Substitutions in a minibinder against a bacterial SET domain methyltransferase

The target was a bacterial SET domain-containing protein-lysine N-methyltransferase: MIEIKKSRYGRGIFASRTIQKGELIHQAPVIVCPGDQYKKLKKTALRNYYFNWGENYDHVAIALGYGSLFNHSYSPNAMFENNLKEETVDFIALKRIKAGEEIFVNYNGDPEDKGPLWFDVW

The starting design was an 82-residue minibinder: PPFPLKQFLNKENMKEIVEIIKDAKTVEEAREKIEEVLKRAGLEEEDFRNLLDFLVRWFEVVLKDPSQLNKLIKFYRKVYGV

The binder's N-terminal loop lay against target Y38, Y50 and Y107. Helix 3 covered the target's largely nonpolar P116, W118 and V121, while helix 4 met target Y57 and an acidic loop bearing target D110, E112 and D113.

All structures and outcomes here were computed, so they are plausible predictions that no experiment has checked. Each variant was compared with its parent, the best design up to that point. Residues belong to the binder unless marked as the target's.

1. F8L scored level with the parent and was not kept. In the N-terminal loop, F8 had rested against target Y38 and K39, whereas leucine found no lasting contact, and P2 lost its backbone hydrogen bonds. These interactions apparently contributed little in this setting.

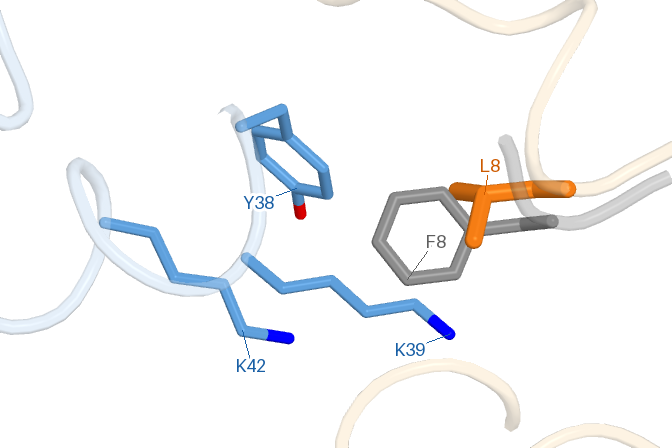
F8L is shown beside target Y38, K39 and K42, with the old side chain gray, the new one orange and target residues blue. These views use one predicted model apiece and draw its polar contacts as dashes; the description keeps to bonds found in a majority of the models.

2. N50Y+D53E+R57L scored far below the parent, with no reliable binding geometry. On helix 3, N50 had touched target W122 and D53 had grazed target V121. R57 had lain across target P116 and V121 and hydrogen-bonded to the backbone of target D120. Leucine's side chain cannot make that bond, though any of the three substitutions could have been responsible.

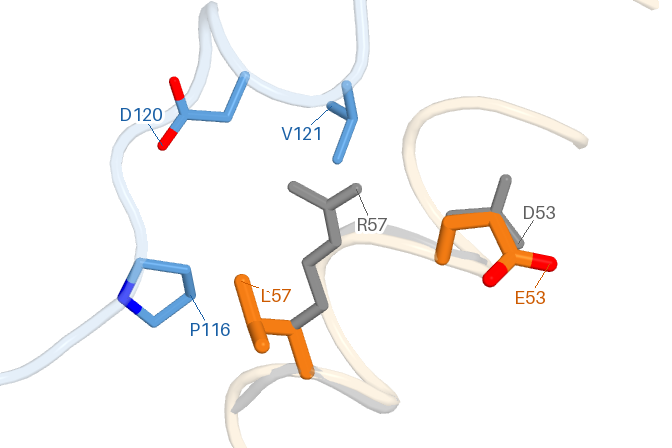
R57L and D53E are overlaid on the parent's pose near target P116, D120 and V121.

3. W58F was predicted to weaken binding greatly, and the binder could no longer be placed with confidence. W58, on helix 3, had covered target G115 and P116. Glycine and proline offer a shallow surface suited to a broad ring, so the smaller phenylalanine probably covered too little of it.

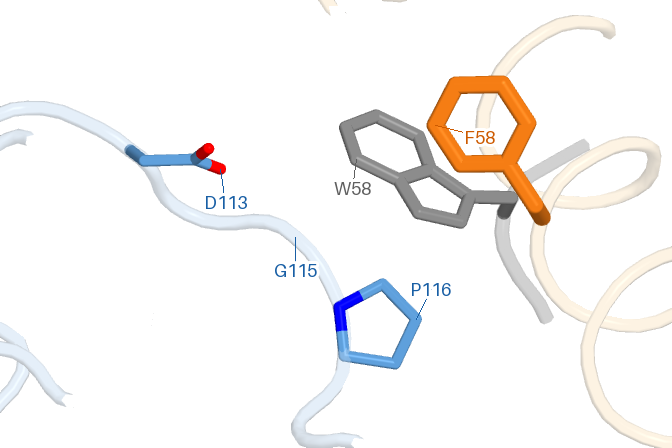
W58F is shown with target D113, G115 and P116.

4. K71F made the modelled interaction stronger and became the parent. The helix 4 lysine had lain along target D110, E112 and D113, forming a salt bridge with the first. Phenylalanine gave up that bridge but kept the same neighbours. An exposed salt bridge often yields little because water competes for both charges, and the ring may have fitted better against the loop's backbone and side-chain carbons.

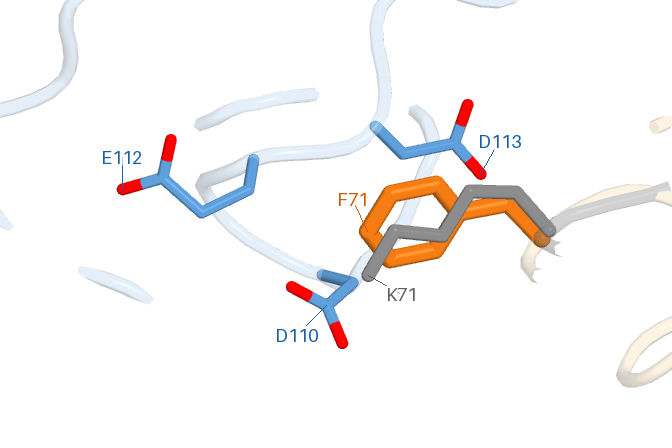
K71F is shown with target D110, E112 and D113.

5. P4D+F54L+V79L scored far below the parent. Loop position 4 lost its contact with target Y38, and position 79 on helix 4 now only brushed target Y57. L54 retained the partners of F54, but the salt bridge from D47 to target K42 disappeared. Replacing a rigid, nonpolar proline with a charge may have hurt, although its share could not be separated.

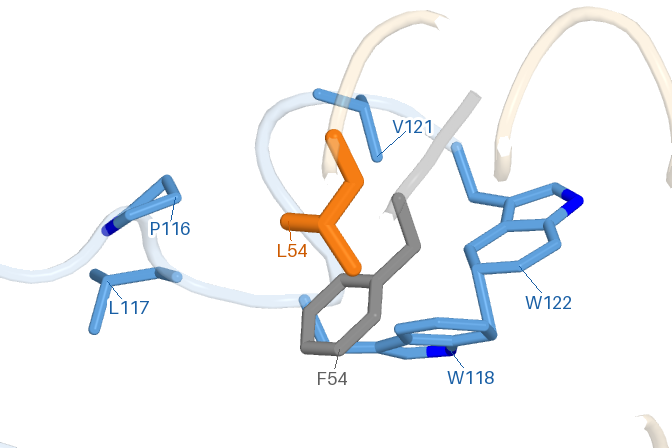
F54L is shown with target P116, L117, W118, V121 and W122.

6. L51F+V79A was predicted to strengthen binding, and both substitutions were carried forward. On helix 3, position 51 shifted from target W122 to target W118, pairing two aromatic side chains, while alanine surrendered most of valine's contact with target Y57. P4 also reached target V60, and K6 hydrogen-bonded to the backbone of target N56. Either the new ring or the reduced bulk could have improved the fit.

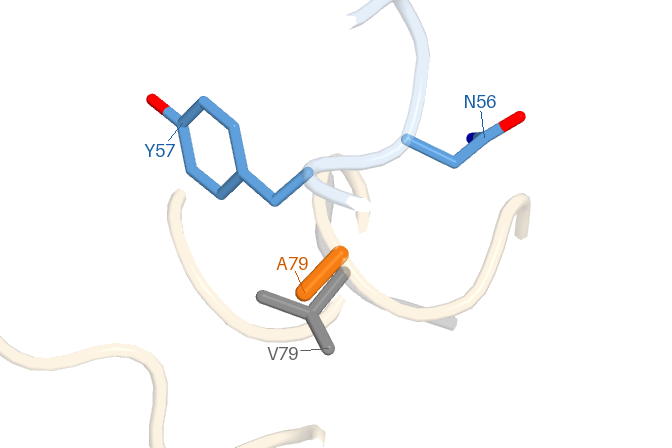
V79A is shown with target N56 and Y57.

7. P1W+F3H+L5F weakened the modelled interaction. W1 reached a wider surface than proline had, including target Y49, F51 and F80, and hydrogen-bonded to the backbone of target N48. H3 exchanged phenylalanine's packing against target Y38 and W118 for a backbone hydrogen bond to target N52, while position 5 stayed unengaged. A wider footprint did not ensure a better design.

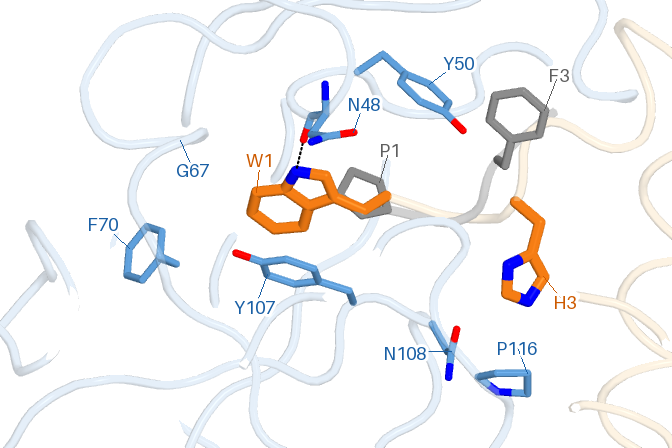
P1W and F3H are shown among target residues including N48, Y50, Y107 and N108.

8. F3V+F71K fell far below the parent and yielded no dependable pose. It removed one ring from target Y38 and W118 and another from the acidic loop. Restoring lysine undid an earlier gain, but the starting design had docked with K71, so valine probably added to the damage.

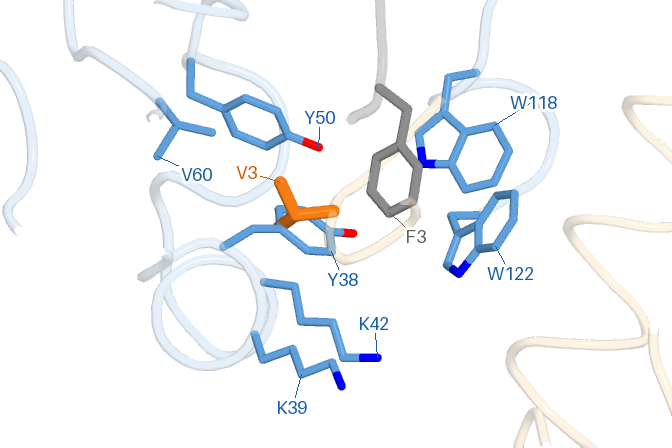
F3V is overlaid on the parent's pose near target Y38, Y50, W118 and W122.

9. F3N was predicted to weaken binding sharply, leaving the binder's placement uncertain. With the rest of this loop unchanged, a small polar side chain apparently could not make up for the aromatic contacts of F3 with target Y38 and W118.

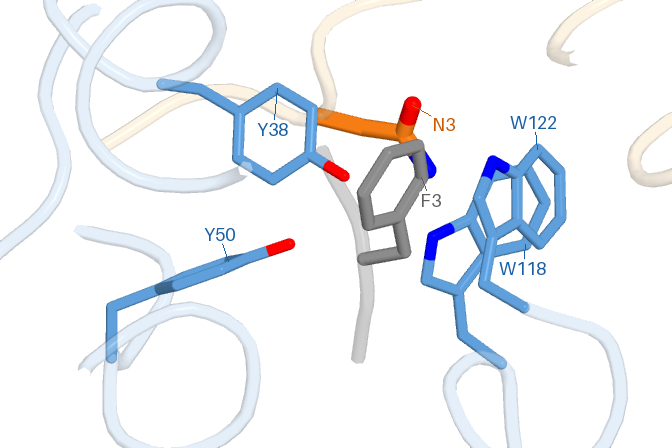
F3N is overlaid on the parent's pose near target Y38, Y50, W118 and W122.

10. F8Y+D53T left the modelled interaction essentially unchanged, and the parent stayed. Y8 kept target Y38 as a partner, added target K39 and hydrogen-bonded to target K42, while T53 sat more closely against target V121. However, P4 traded target Y50 and V60 for target W118, so gains and losses may have cancelled.

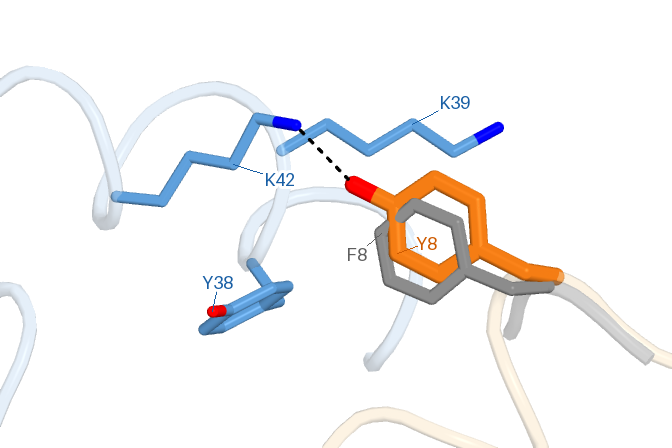
F8Y is shown with target Y38, K39 and K42.

11. Q68N+F75M scored far below the parent, and no trustworthy complex emerged. On helix 4, Q68 had hydrogen-bonded to the backbone of target E112 and K114, and F75 had leaned on target Y57. Asparagine offers the same amide with less reach, and methionine is nonpolar but lacks a flat ring. Either difference could have mattered.

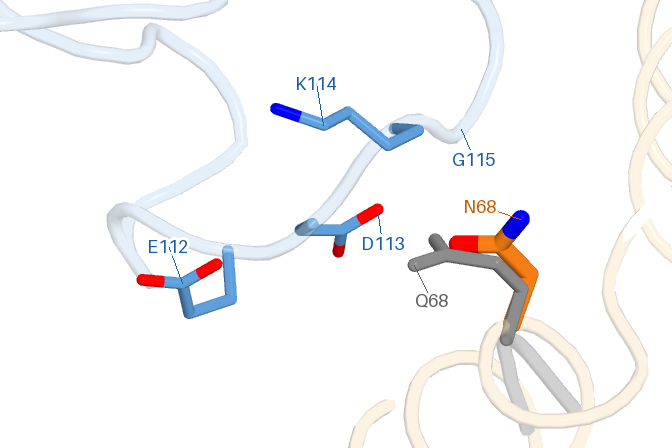
Q68N is overlaid on the parent's pose near target E112, D113, K114 and G115.

12. K6I+Q7F made the modelled interaction weaker. F7 spread beyond glutamine's contact with target Y38 to reach target D36, D58, H59 and V60. Isoleucine, though, lost lysine's salt bridge to target D58 and its hydrogen bond to the backbone of target N56. Covering an acidic patch while removing its countercharge was plausibly unfavorable.

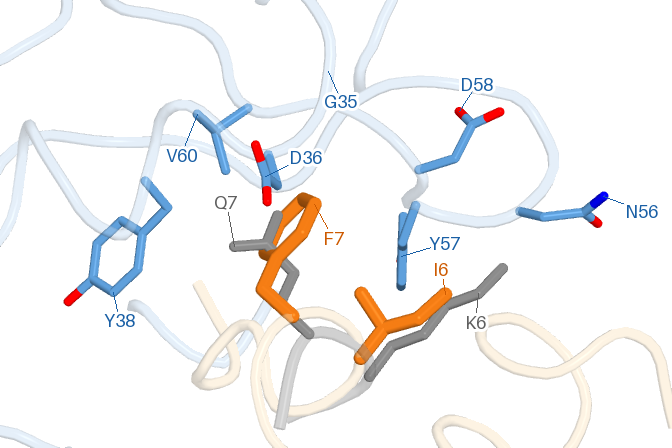
K6I and Q7F are shown among target residues including D36, Y38, N56 and D58.

13. F3D+F54L+K78H scored far below the parent. D3 only skimmed the surface where phenylalanine had been seated, and L54 no longer reached target L117. H78 kept the hydrogen bond to the backbone of target E55 but stopped packing against that residue. Thinner packing in all three regions may have added up.

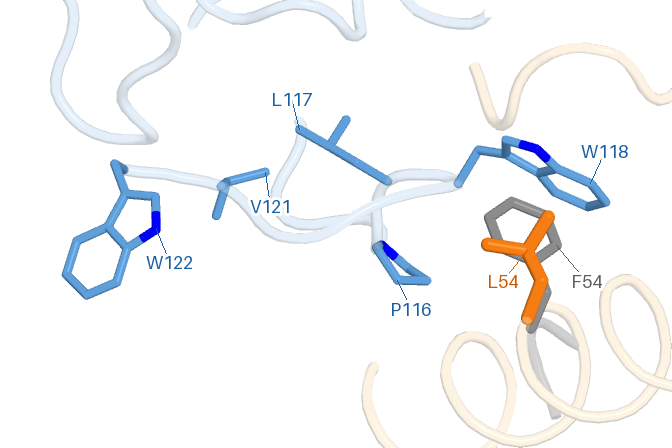
F54L is shown with target P116, L117, W118, V121 and W122.

14. P2G was predicted to weaken binding greatly, and the variant had no well-defined position on the target. P2 had touched target N108. Proline restricts the backbone and glycine frees it, so with F3 still alongside, the loop may have lost order without gaining anything in return.

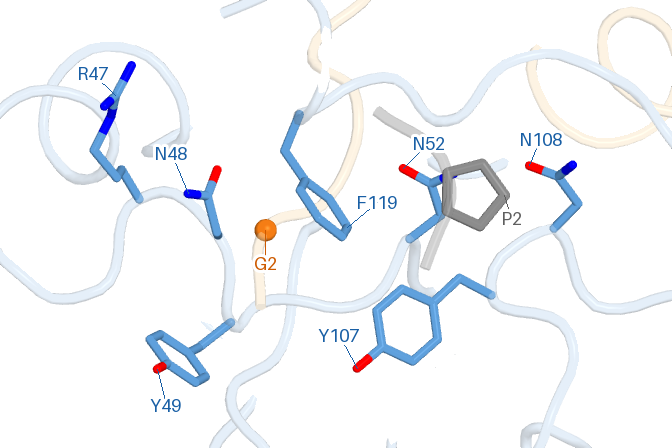
P2G is overlaid on the parent's pose near target Y49, N52, Y107 and N108.

15. P4H+G81F made the modelled interaction much weaker. H4 stayed against target Y38 and V60, swapped target Y50 for target D58 and hydrogen-bonded to the backbone of target Y57. Near the C-terminus, F81 hardly engaged target N56, like the glycine before it. K6, Q68 and K78 all lost hydrogen bonding to the target's backbone, suggesting that added bulk had disturbed the wider fit.

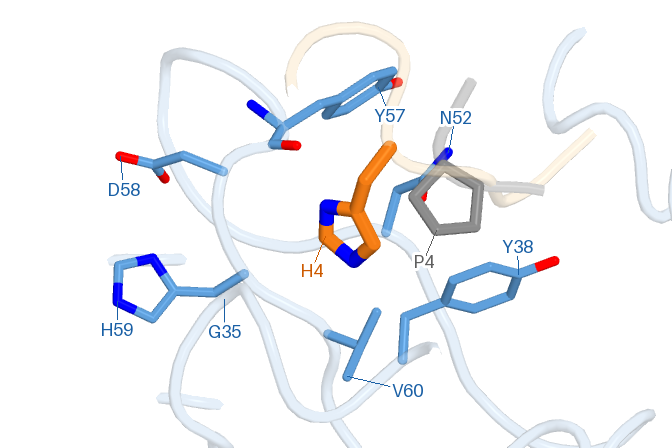
P4H is shown among target residues including Y38, Y57, D58 and V60.

16. P2A+P4D+K78Q scored below the parent. A2 gained a backbone hydrogen bond to target N52, but D4 retained only target Y38, and Q78 lost lysine's hold on target E55. F3 left target W118, and D47 lost its salt bridge to target K42, as in the earlier variant containing P4D. The loop seemed to have rearranged at a net cost.

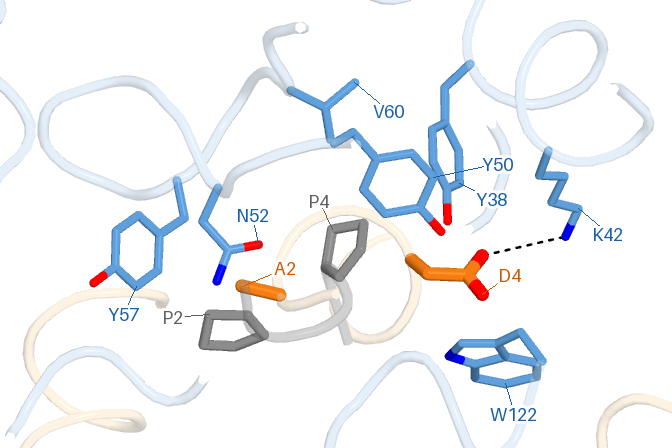
P2A and P4D are shown among target residues including Y38, Y50, N52 and Y57.

17. P2G+F3N+K22R scored above the parent and was kept. Positions 2 and 3 gave up their packing for backbone hydrogen bonds: G2 bonded to target Y50, including its backbone, and N3 to target Y50 and N52. P4 took up contact with target W118, while position 22 on helix 1 still had no steady partner. P2G and F3N had each scored far below this same parent alone, so glycine's flexibility probably allowed a conformation that suited asparagine. An indirect contribution from K22R could not be excluded.

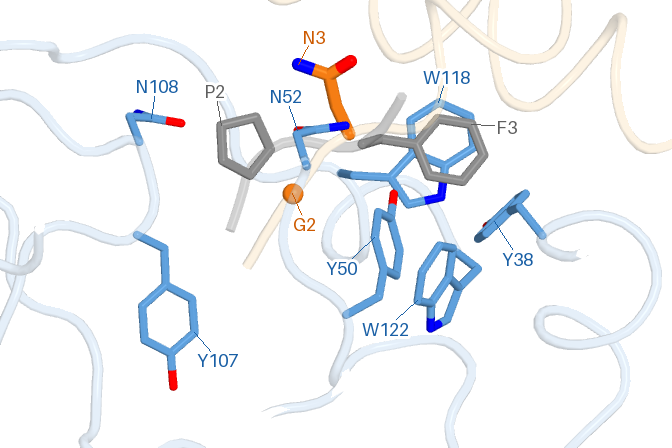
P2G and F3N are shown among target residues including Y38, Y50, N52 and W118.

The best design carried P2G+F3N+K22R+L51F+K71F+V79A and scored far above the start, with a confidently predicted interface: PGNPLKQFLNKENMKEIVEIIRDAKTVEEAREKIEEVLKRAGLEEEDFRNFLDFLVRWFEVVLKDPSQLNFLIKFYRKAYGV

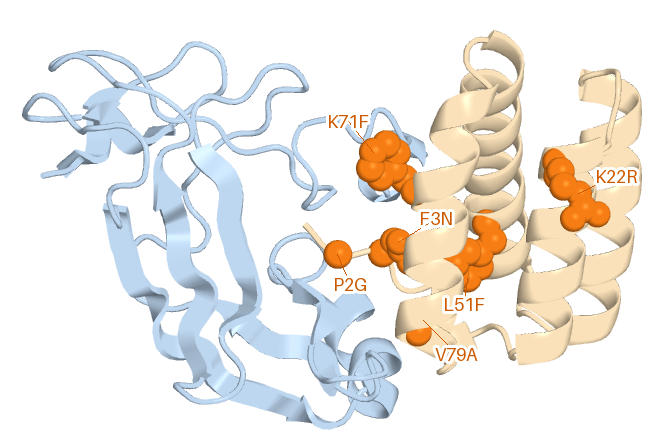
The final complex is shown with the target pale blue, the binder pale orange and side chains that differ from the start as orange spheres.

Against this target, the predictions favored large aromatic side chains on the binder's helices. The clearest cases were W58 over target G115 and P116, where phenylalanine was not enough, and F71 against the acidic loop, where it outscored lysine. F51 and F54 around target W118, and F75 on target Y57, fitted the pattern but were changed only in combinations. Around these rings, the favored designs kept long polar side chains at K6, R57, Q68 and K78 to reach the target's backbone, along with salt bridges from K6 to target D58 and from D47 to target K42.

In the N-terminal loop, the predictions favored G2 and N3 together, with their backbone bonded to target Y50 and N52, followed by proline at position 4. Position 8 tolerated leucine or tyrosine. They argued against introducing either G2 or N3 alone, and against variants that put charge or bulk at position 4, shrank the helical aromatics, or traded polar anchors for nonpolar side chains.